# Recognition of a bacterial B12-binding domain-containing protein by a minibinder

The target is a B12-binding domain-containing protein from bacteria.

Target sequence: MNVKLILPAPGEARAHLRGTIKYSLFPPLGLALLAAYLPDEDDVSIEDDHTERLHLDDSPDLVGIEVYVSAAHRAYELADHYRRRGIHVVLGGLHATACPDEAAQHADTVVTGPAEEAWPRFLADFRARRPKQLYRSEYRELDTVPLPRRDLIARNHYLVP

Starting binder: SSLSEELKEAYREAIKELKEMVEKEMGLSVKEFKSLLSEIFDLFNSGKSSKDAIKEARELIKQYAKSKGNDIDEYMVAMMLDFILFIFLYLKSQ

The predicted pose of the binder on its target:
Amino acid sequence: MNVKLILPAPGEARAHLRGTIKYSLFPPLGLALLAAYLPDEDDVSIEDDHTERLHLDDSPDLVGIEVYVSAAHRAYELADHYRRRGIHVVLGGLHATACPDEAAQHADTVVTGPAEEAWPRFLADFRARRPKQLYRSEYRELDTVPLPRRDLIARNHYLVP
Amino acid sequence: SSLSEELKEAYREAIKELKEMVEKEMGLSVKEFKSLLSEIFDLFNSGKSSKDAIKEARELIKQYAKSKGNDIDEYMVAMMLDFILFIFLYLKSQ
């Protein structure tokens, strides 16, 4: 299975150039953790809109997008792009958790709360060709999760390496 | 290093960066910054929906900036909220 994980960047903040390097504060550790749930036979990539140009002419089987408050508009544009091409889009993150009904307008699947609990359940259902529209995560202790796939991110481009 | 240690370091850096943003963009003192965080955390713990808590937190950030004579734009407010939400969720997970 080919899976692409995206961290969108706020276009307006970058356009203003007001010390926007801080918008790339963290490597996408949440996405690197989600990538660790895919077996070695799957192809998984992470693209960070803050540090690189996205490759939008691809055809993955699944796209995951982390939605922050600051980048929700860009996240929905990217989601709509892939959905119009018949590609399954899953939205998660802080803003999708806060506004799940809004996120659902742009996604085939919405994950609310800490994704680590719901993500393996979603992946199993997706492989079985029966993904649900909504997955609600419960809070979990972090030390029960796999090691993040940091090899998929360019860590030297961030303020917190 | 373990995931736990890396999240802790990310948390420390988030606090540092948010403090600098709040001082630079809003003109808040350390005391005012702590008061702002406390009020926003109270909103998140209030039992209201996350959507309503976020909406009220946006207005509170703008009110604090305005009280110092600063007009802060909406995308900077939203970015500060991303840091605040991360910090809140990290602390809640401990």

All structures and effects on binding described here are computed predictions rather than measurements.

## 1. S50→G

Binder S50, in helix 3, rests against target A98. Replacing it with glycine is predicted to be highly beneficial, and the variant becomes the incumbent. G50 only grazes target A98 and C99, while binder I54 gains contact with target V69. Removing the side chain probably lets helix 3 settle closer to the target.

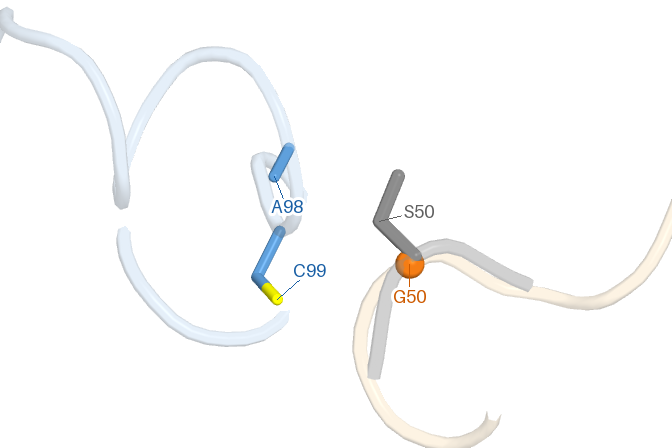
S50→G by target A98 and C99, with the old binder overlaid on the new pose (old side chain gray, new orange, target residues blue). Dashes in these pictures mark polar contacts in a single prediction; the discussion ignores those that don't recur across predictions.

## 2. S4→K, E13→Q, A78→D

In helix 1, binder S4 brushes target Y139 and binder E13 lies against target F26; in helix 4, A78 meets target V69 and S70. This variant is expected to be a stronger binder and becomes the incumbent. K4 reaches target L142, Q13 has no lasting contact, and D78 keeps the alanine's partners. Lysine's reach may help, as may a polar group beside the target S70 hydroxyl, but no edit is isolated.

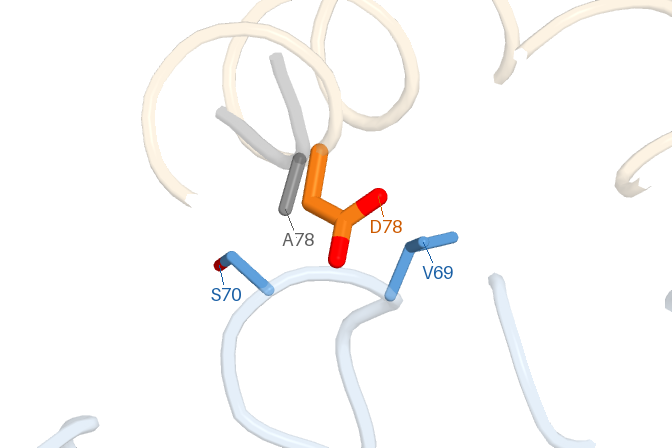
A78→D beside target V69 and S70.

## 3. R58→I, M79→Y, L85→T

Binder R58 skims target V69, while binder M79 and L85 rest on target Y23 and L94, respectively. Together the edits are predicted to be severely harmful, and the incumbent stays. No reliable binding mode emerges, so contacts cannot show why. Tyrosine may crowd its site, or the small, polar threonine may cover target L94 poorly.

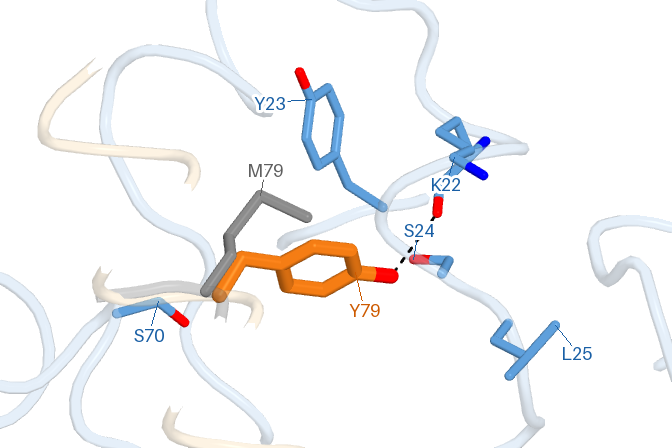
M79→Y near target Y23, L25 and S70.

## 4. L3→R

Binder L3, near the start of helix 1, sits against target L29 and L142. Arginine here is predicted to be neutral and is not kept. R3 contacts target L33 and forms a salt bridge with target E116, and binder F83 picks up target L25. The new interactions may simply repay the lost leucine contacts.

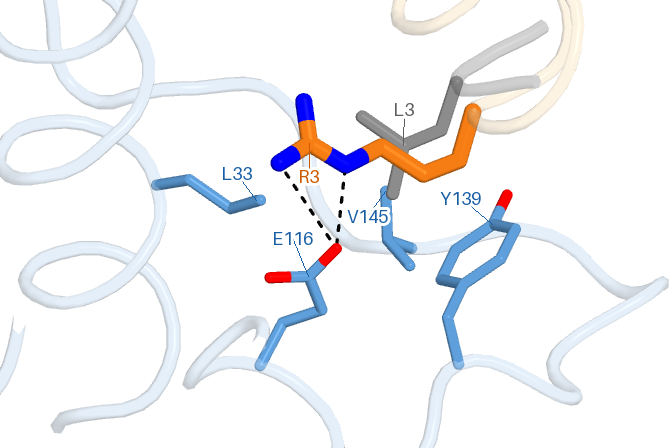
L3→R near target L33 and E116, with the old binder overlaid on the new pose.

## 5. M79→L

Binder M79, in helix 4, leans on target Y23. The edit is predicted to be harmless but brings no gain, so methionine remains. L79 makes only glancing contact with target Y23 and S70, which suggests that close packing from this position is dispensable.

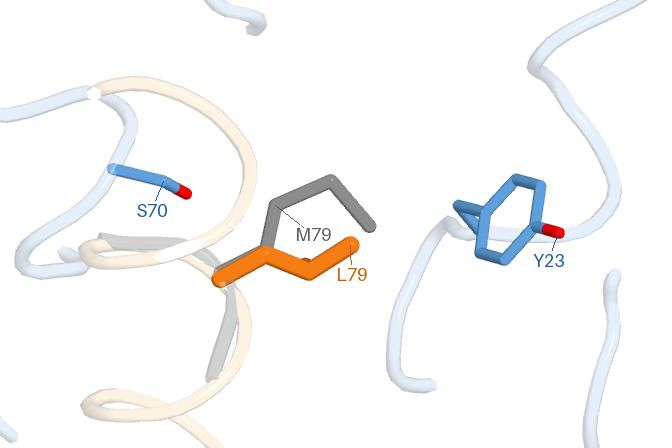
M79→L beside target Y23 and S70.

## 6. L3→S, I54→V, L81→A, F83→H

Binder L3 touches target L29 and L142, binder I54 and L81 both meet target V69, and binder F83 grazes target F26. A much weaker binder is expected, and the variant is dropped. It cannot be placed on the target with confidence. Every edit reduces hydrophobic character, and trimming both side chains around target V69 is a plausible, though unisolated, cause.

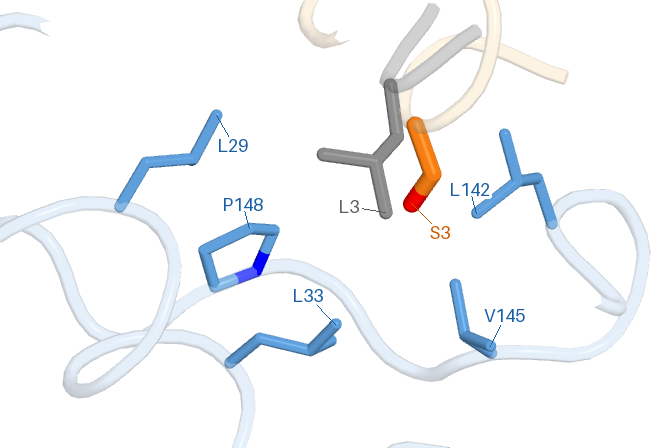
L3→S near target L29, L33 and L142, with the variant overlaid on the earlier pose.

## 7. L7→R, E23→R, K24→D, I54→L

Binder L7 lies against target R140 and binder I54 against target V69; binder E23 and K24 have no persistent target partner. The combination is predicted to be beneficial and gives the new incumbent. R7 forms a salt bridge with target E116, L54 stays on target V69, D24 brushes target Y23, and R23 remains free. Binder M76 gains target Y23, while binder L3 releases target L142. Pairing arginine with an acid is an attractive explanation, but the credit belongs to the set.

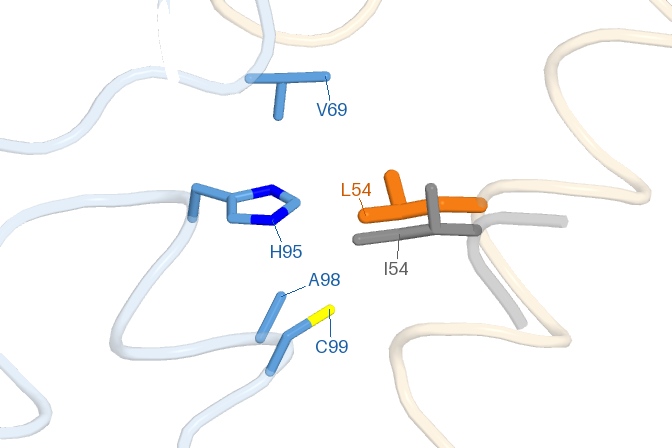
I54→L among target V69, H95, A98 and C99.

## 8. K4→H, E6→Y, F86→Y

Binder K4 skims target E141, binder E6 forms a salt bridge with target R150, and binder F86 rests on target L94. The net effect is predicted to be neutral, leaving the incumbent in place. H4 disengages, Y6 lies against target L29, and Y86 keeps target L94. Binder L3 gains target E116, and binder Q13 loses a contact it has with target F26 in the incumbent. Aromatic packing may offset the missing salt bridge.

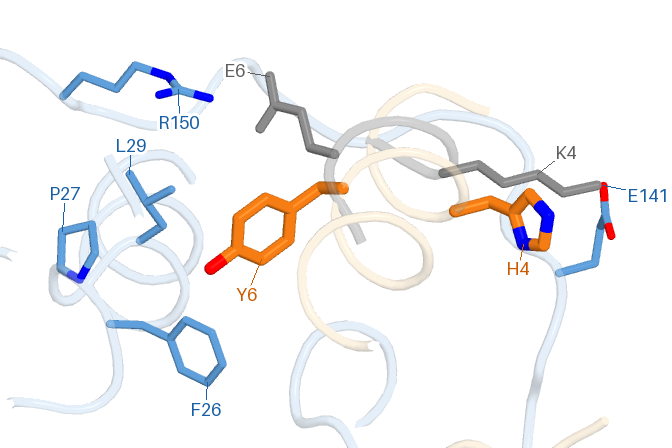
E6→Y and K4→H with target L29, E141 and R150.

## 9. M21→L, R58→K, M76→L, S93→V

Binder M21 and M76 both contact target Y23, binder R58 grazes target V69, and binder S93 meets target Y139. These edits are predicted to be harmless overall but are not carried forward. The binder shifts: neither leucine holds target Y23, K58 still grazes target V69, and binder F86 leaves target L94. Meanwhile V93 reaches target R140 and E141, and binder K4 and K92 gain target E141 and Y139, respectively. Gains in one region seem to balance losses elsewhere.

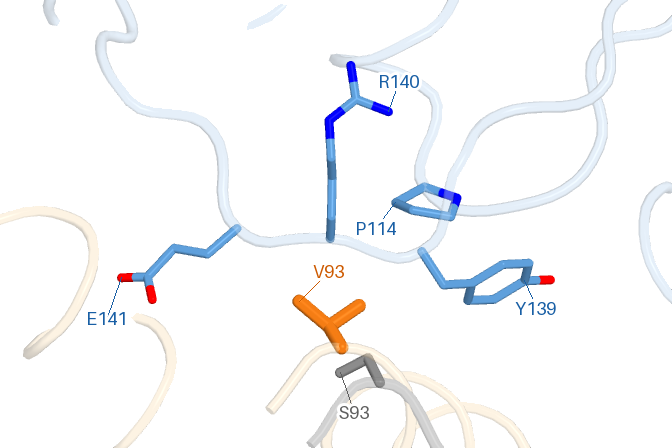
S93→V beside target Y139, R140 and E141.

## 10. L3→P, E17→N, K51→T

Binder L3 now sits on target L33 and V145; binder E17 lightly touches target Y23, as binder K51 does target A98 and C99. The variant is expected to be neither a stronger nor a weaker binder and is set aside. P3 retains only target V145, N17 brushes target F26, and T51 hydrogen-bonds to target E102. Binder L85 gains target A98 as binder Q13 leaves target F26. Proline is probably tolerated because a helix's first turn does not need its backbone NH.

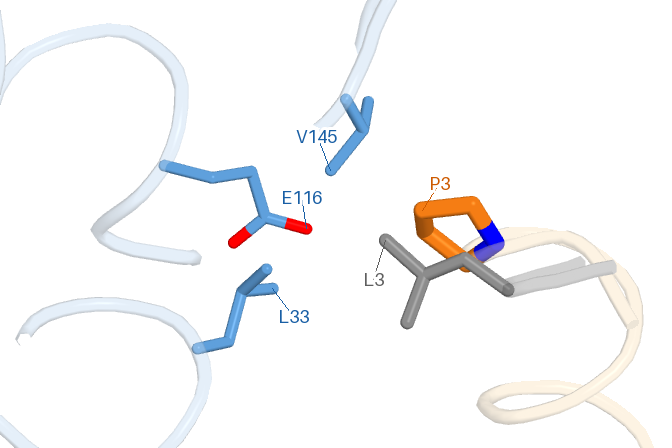
L3→P near target L33, E116 and V145.

## 11. R7→K, E25→T, L54→M, Y75→F

Binder R7 pairs with target E116, and binder E25 hydrogen-bonds to target Y23. Binder L54 meets target V69, while binder Y75 covers target P10, E12 and T20. The prediction is neutral, and the incumbent stands. K7 preserves the salt bridge, M54 keeps target V69, and F75 covers target P10, E12 and Y23. Binder T25 and M76 lose target Y23, but binder L85 and L89 gain target A98 and T97. Conserved charge and hydrophobic character likely explain the tolerance.

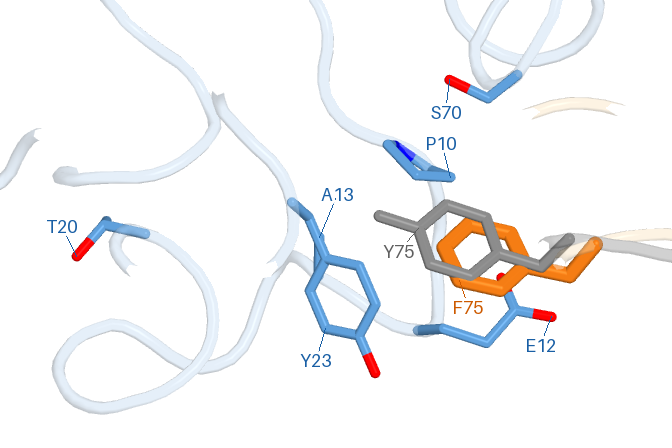
Y75→F among target P10, E12, T20 and Y23.

## 12. R7→E, D82→Q, L89→A

Binder R7 bridges to target E116, and binder L89 skims target L94, T97 and Y139. Binder D82 nestles against target Y68 and V69, hydrogen-bonding to the target backbone at V69 and S70 and to the S70 side chain. The edits are predicted to be strongly deleterious and are discarded. No trustworthy pose results, so the cause is uncertain. E7 could repel target E116, and the longer, uncharged glutamine may fit the loop's hydrogen bonds poorly.

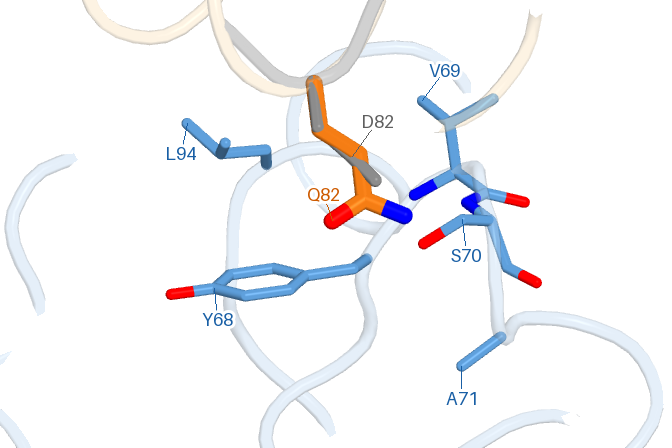
D82→Q by target Y68, V69 and S70, with the variant overlaid on the earlier pose.

## 13. D24→P, E25→D, F86→V

Binder D24 brushes target Y23, binder E25 hydrogen-bonds to it, and binder F86 lies on target L94. This variant is expected to be a weaker binder, so the incumbent is retained. Neither P24 nor D25 holds the target, although V86 still reaches target L94. Binder L54 loses target V69, while binder M79 gains target I21. Proline late in helix 1 may distort it, or the smaller valine may alter how the binder sits.

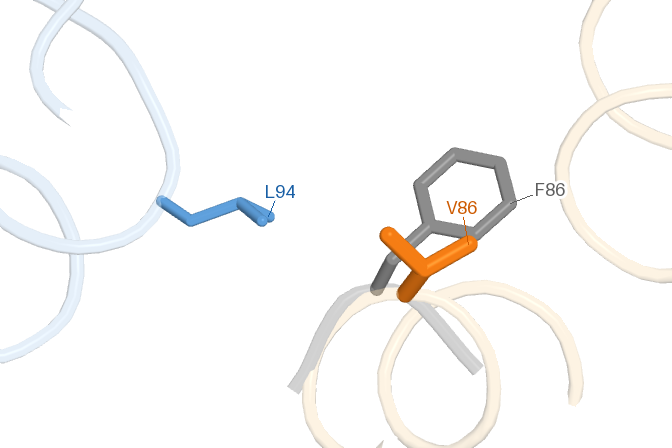
F86→V beside target L94.

## 14. V22→A

Binder V22, in helix 1, makes no sustained target contact. Alanine is predicted to be neutral, and valine stays. A22 is likewise out of contact, which may explain the indifference. Binder Q13 and M76 lose target F26 and Y23, suggesting that those contacts contribute little.

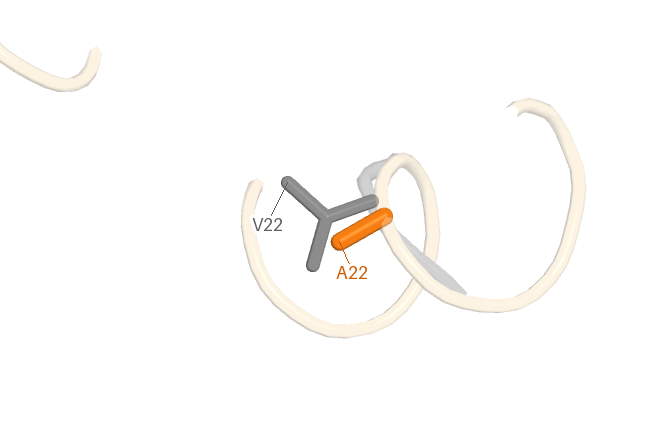
V22→A, with no target residue near enough to draw.

## 15. E6→D, E25→I, Y75→H

Binder E6 pairs with target R150, binder E25 hydrogen-bonds to target Y23, and binder Y75 spans target P10, E12 and T20. Predicted to be harmless but no improvement, the edits are left behind. D6 and I25 disengage, H75 keeps only target P10, and binder Q13 and M76 again lose their partners. Binder L3 and L85 gain target E116 and A98. The contacts do not readily explain why these losses cost so little.

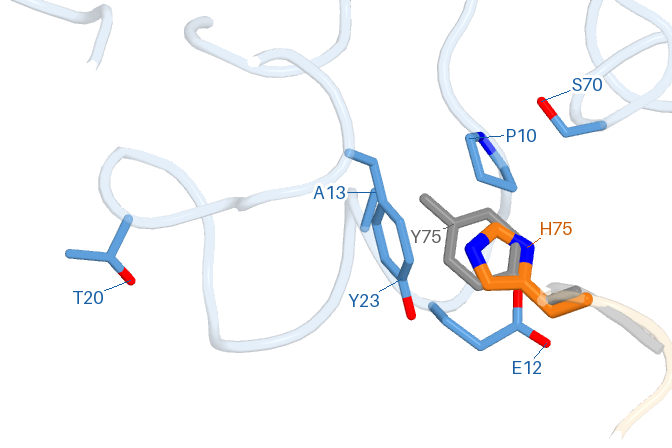
Y75→H near target P10, E12 and T20.

## 16. K4→M, L54→F, D78→S, L85→V

Binder K4 grazes target E141, binder L54 meets target V69, binder D78 meets target V69 and S70, and binder L85 rests on target L94. The set is predicted to be very harmful and is rejected. M4 has no stable partner, yet S78 and V85 keep the old contacts, and F54 adds target H95 and A98 to V69. Contacts alone do not explain the drop. A bulky ring might hold helix 3 away, or valine might weaken helix 4.

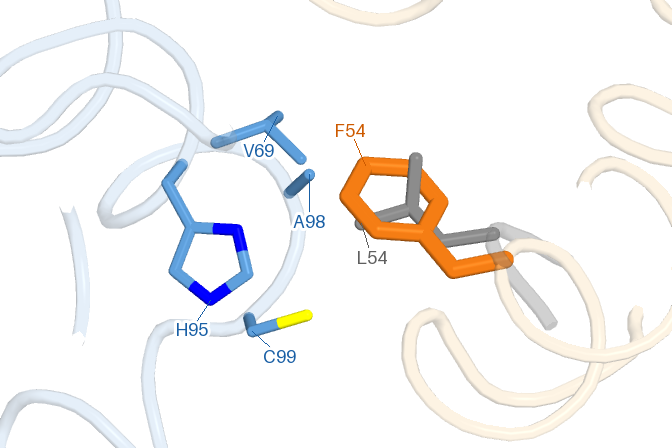
L54→F among target V69, H95, A98 and C99.

## What the target asks of a binder

The best design is variant 7, expected to be a much stronger binder than the starting design, with a confidently predicted interface. It carries S4→K, L7→R, E13→Q, E23→R, K24→D, S50→G, I54→L and A78→D.

Final binder: SSLKEERKEAYRQAIKELKEMVRDEMGLSVKEFKSLLSEIFDLFNSGKSGKDALKEARELIKQYAKSKGNDIDEYMVDMMLDFILFIFLYLKSQ

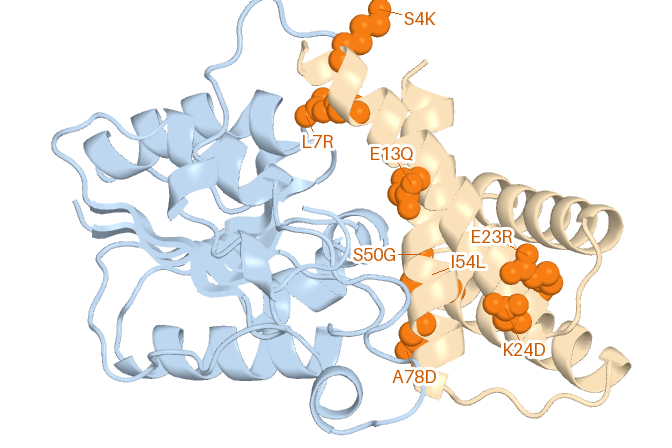
The final complex, with the target pale blue, the binder pale orange and side chains that differ from the start as orange spheres.

The predictions favor an interface centered on the target's Y68–S70 loop and nearby L94. On the binder, this means aspartate at 82 for the loop's hydrogen bonds, with D78 alongside; medium-sized hydrophobic side chains at 54 and 81 around target V69; and leucine at 85 with an aromatic ring at 86 against target L94. Glycine at 50, facing target A98, is the only predicted gain traced to a single edit. A positive side chain at binder position 7 suits target E116, while binder positions 3, 6, 21, 25, 75 and 76 accept some substitution, and 79 accepts leucine.

The predictions disfavor shrinking the hydrophobic side chains around target V69 and L94, placing aromatic rings at binder position 54 or 79, reversing the charge at 7, replacing D82, or putting proline late in helix 1. Each of these warnings is an inference from edits made in combination.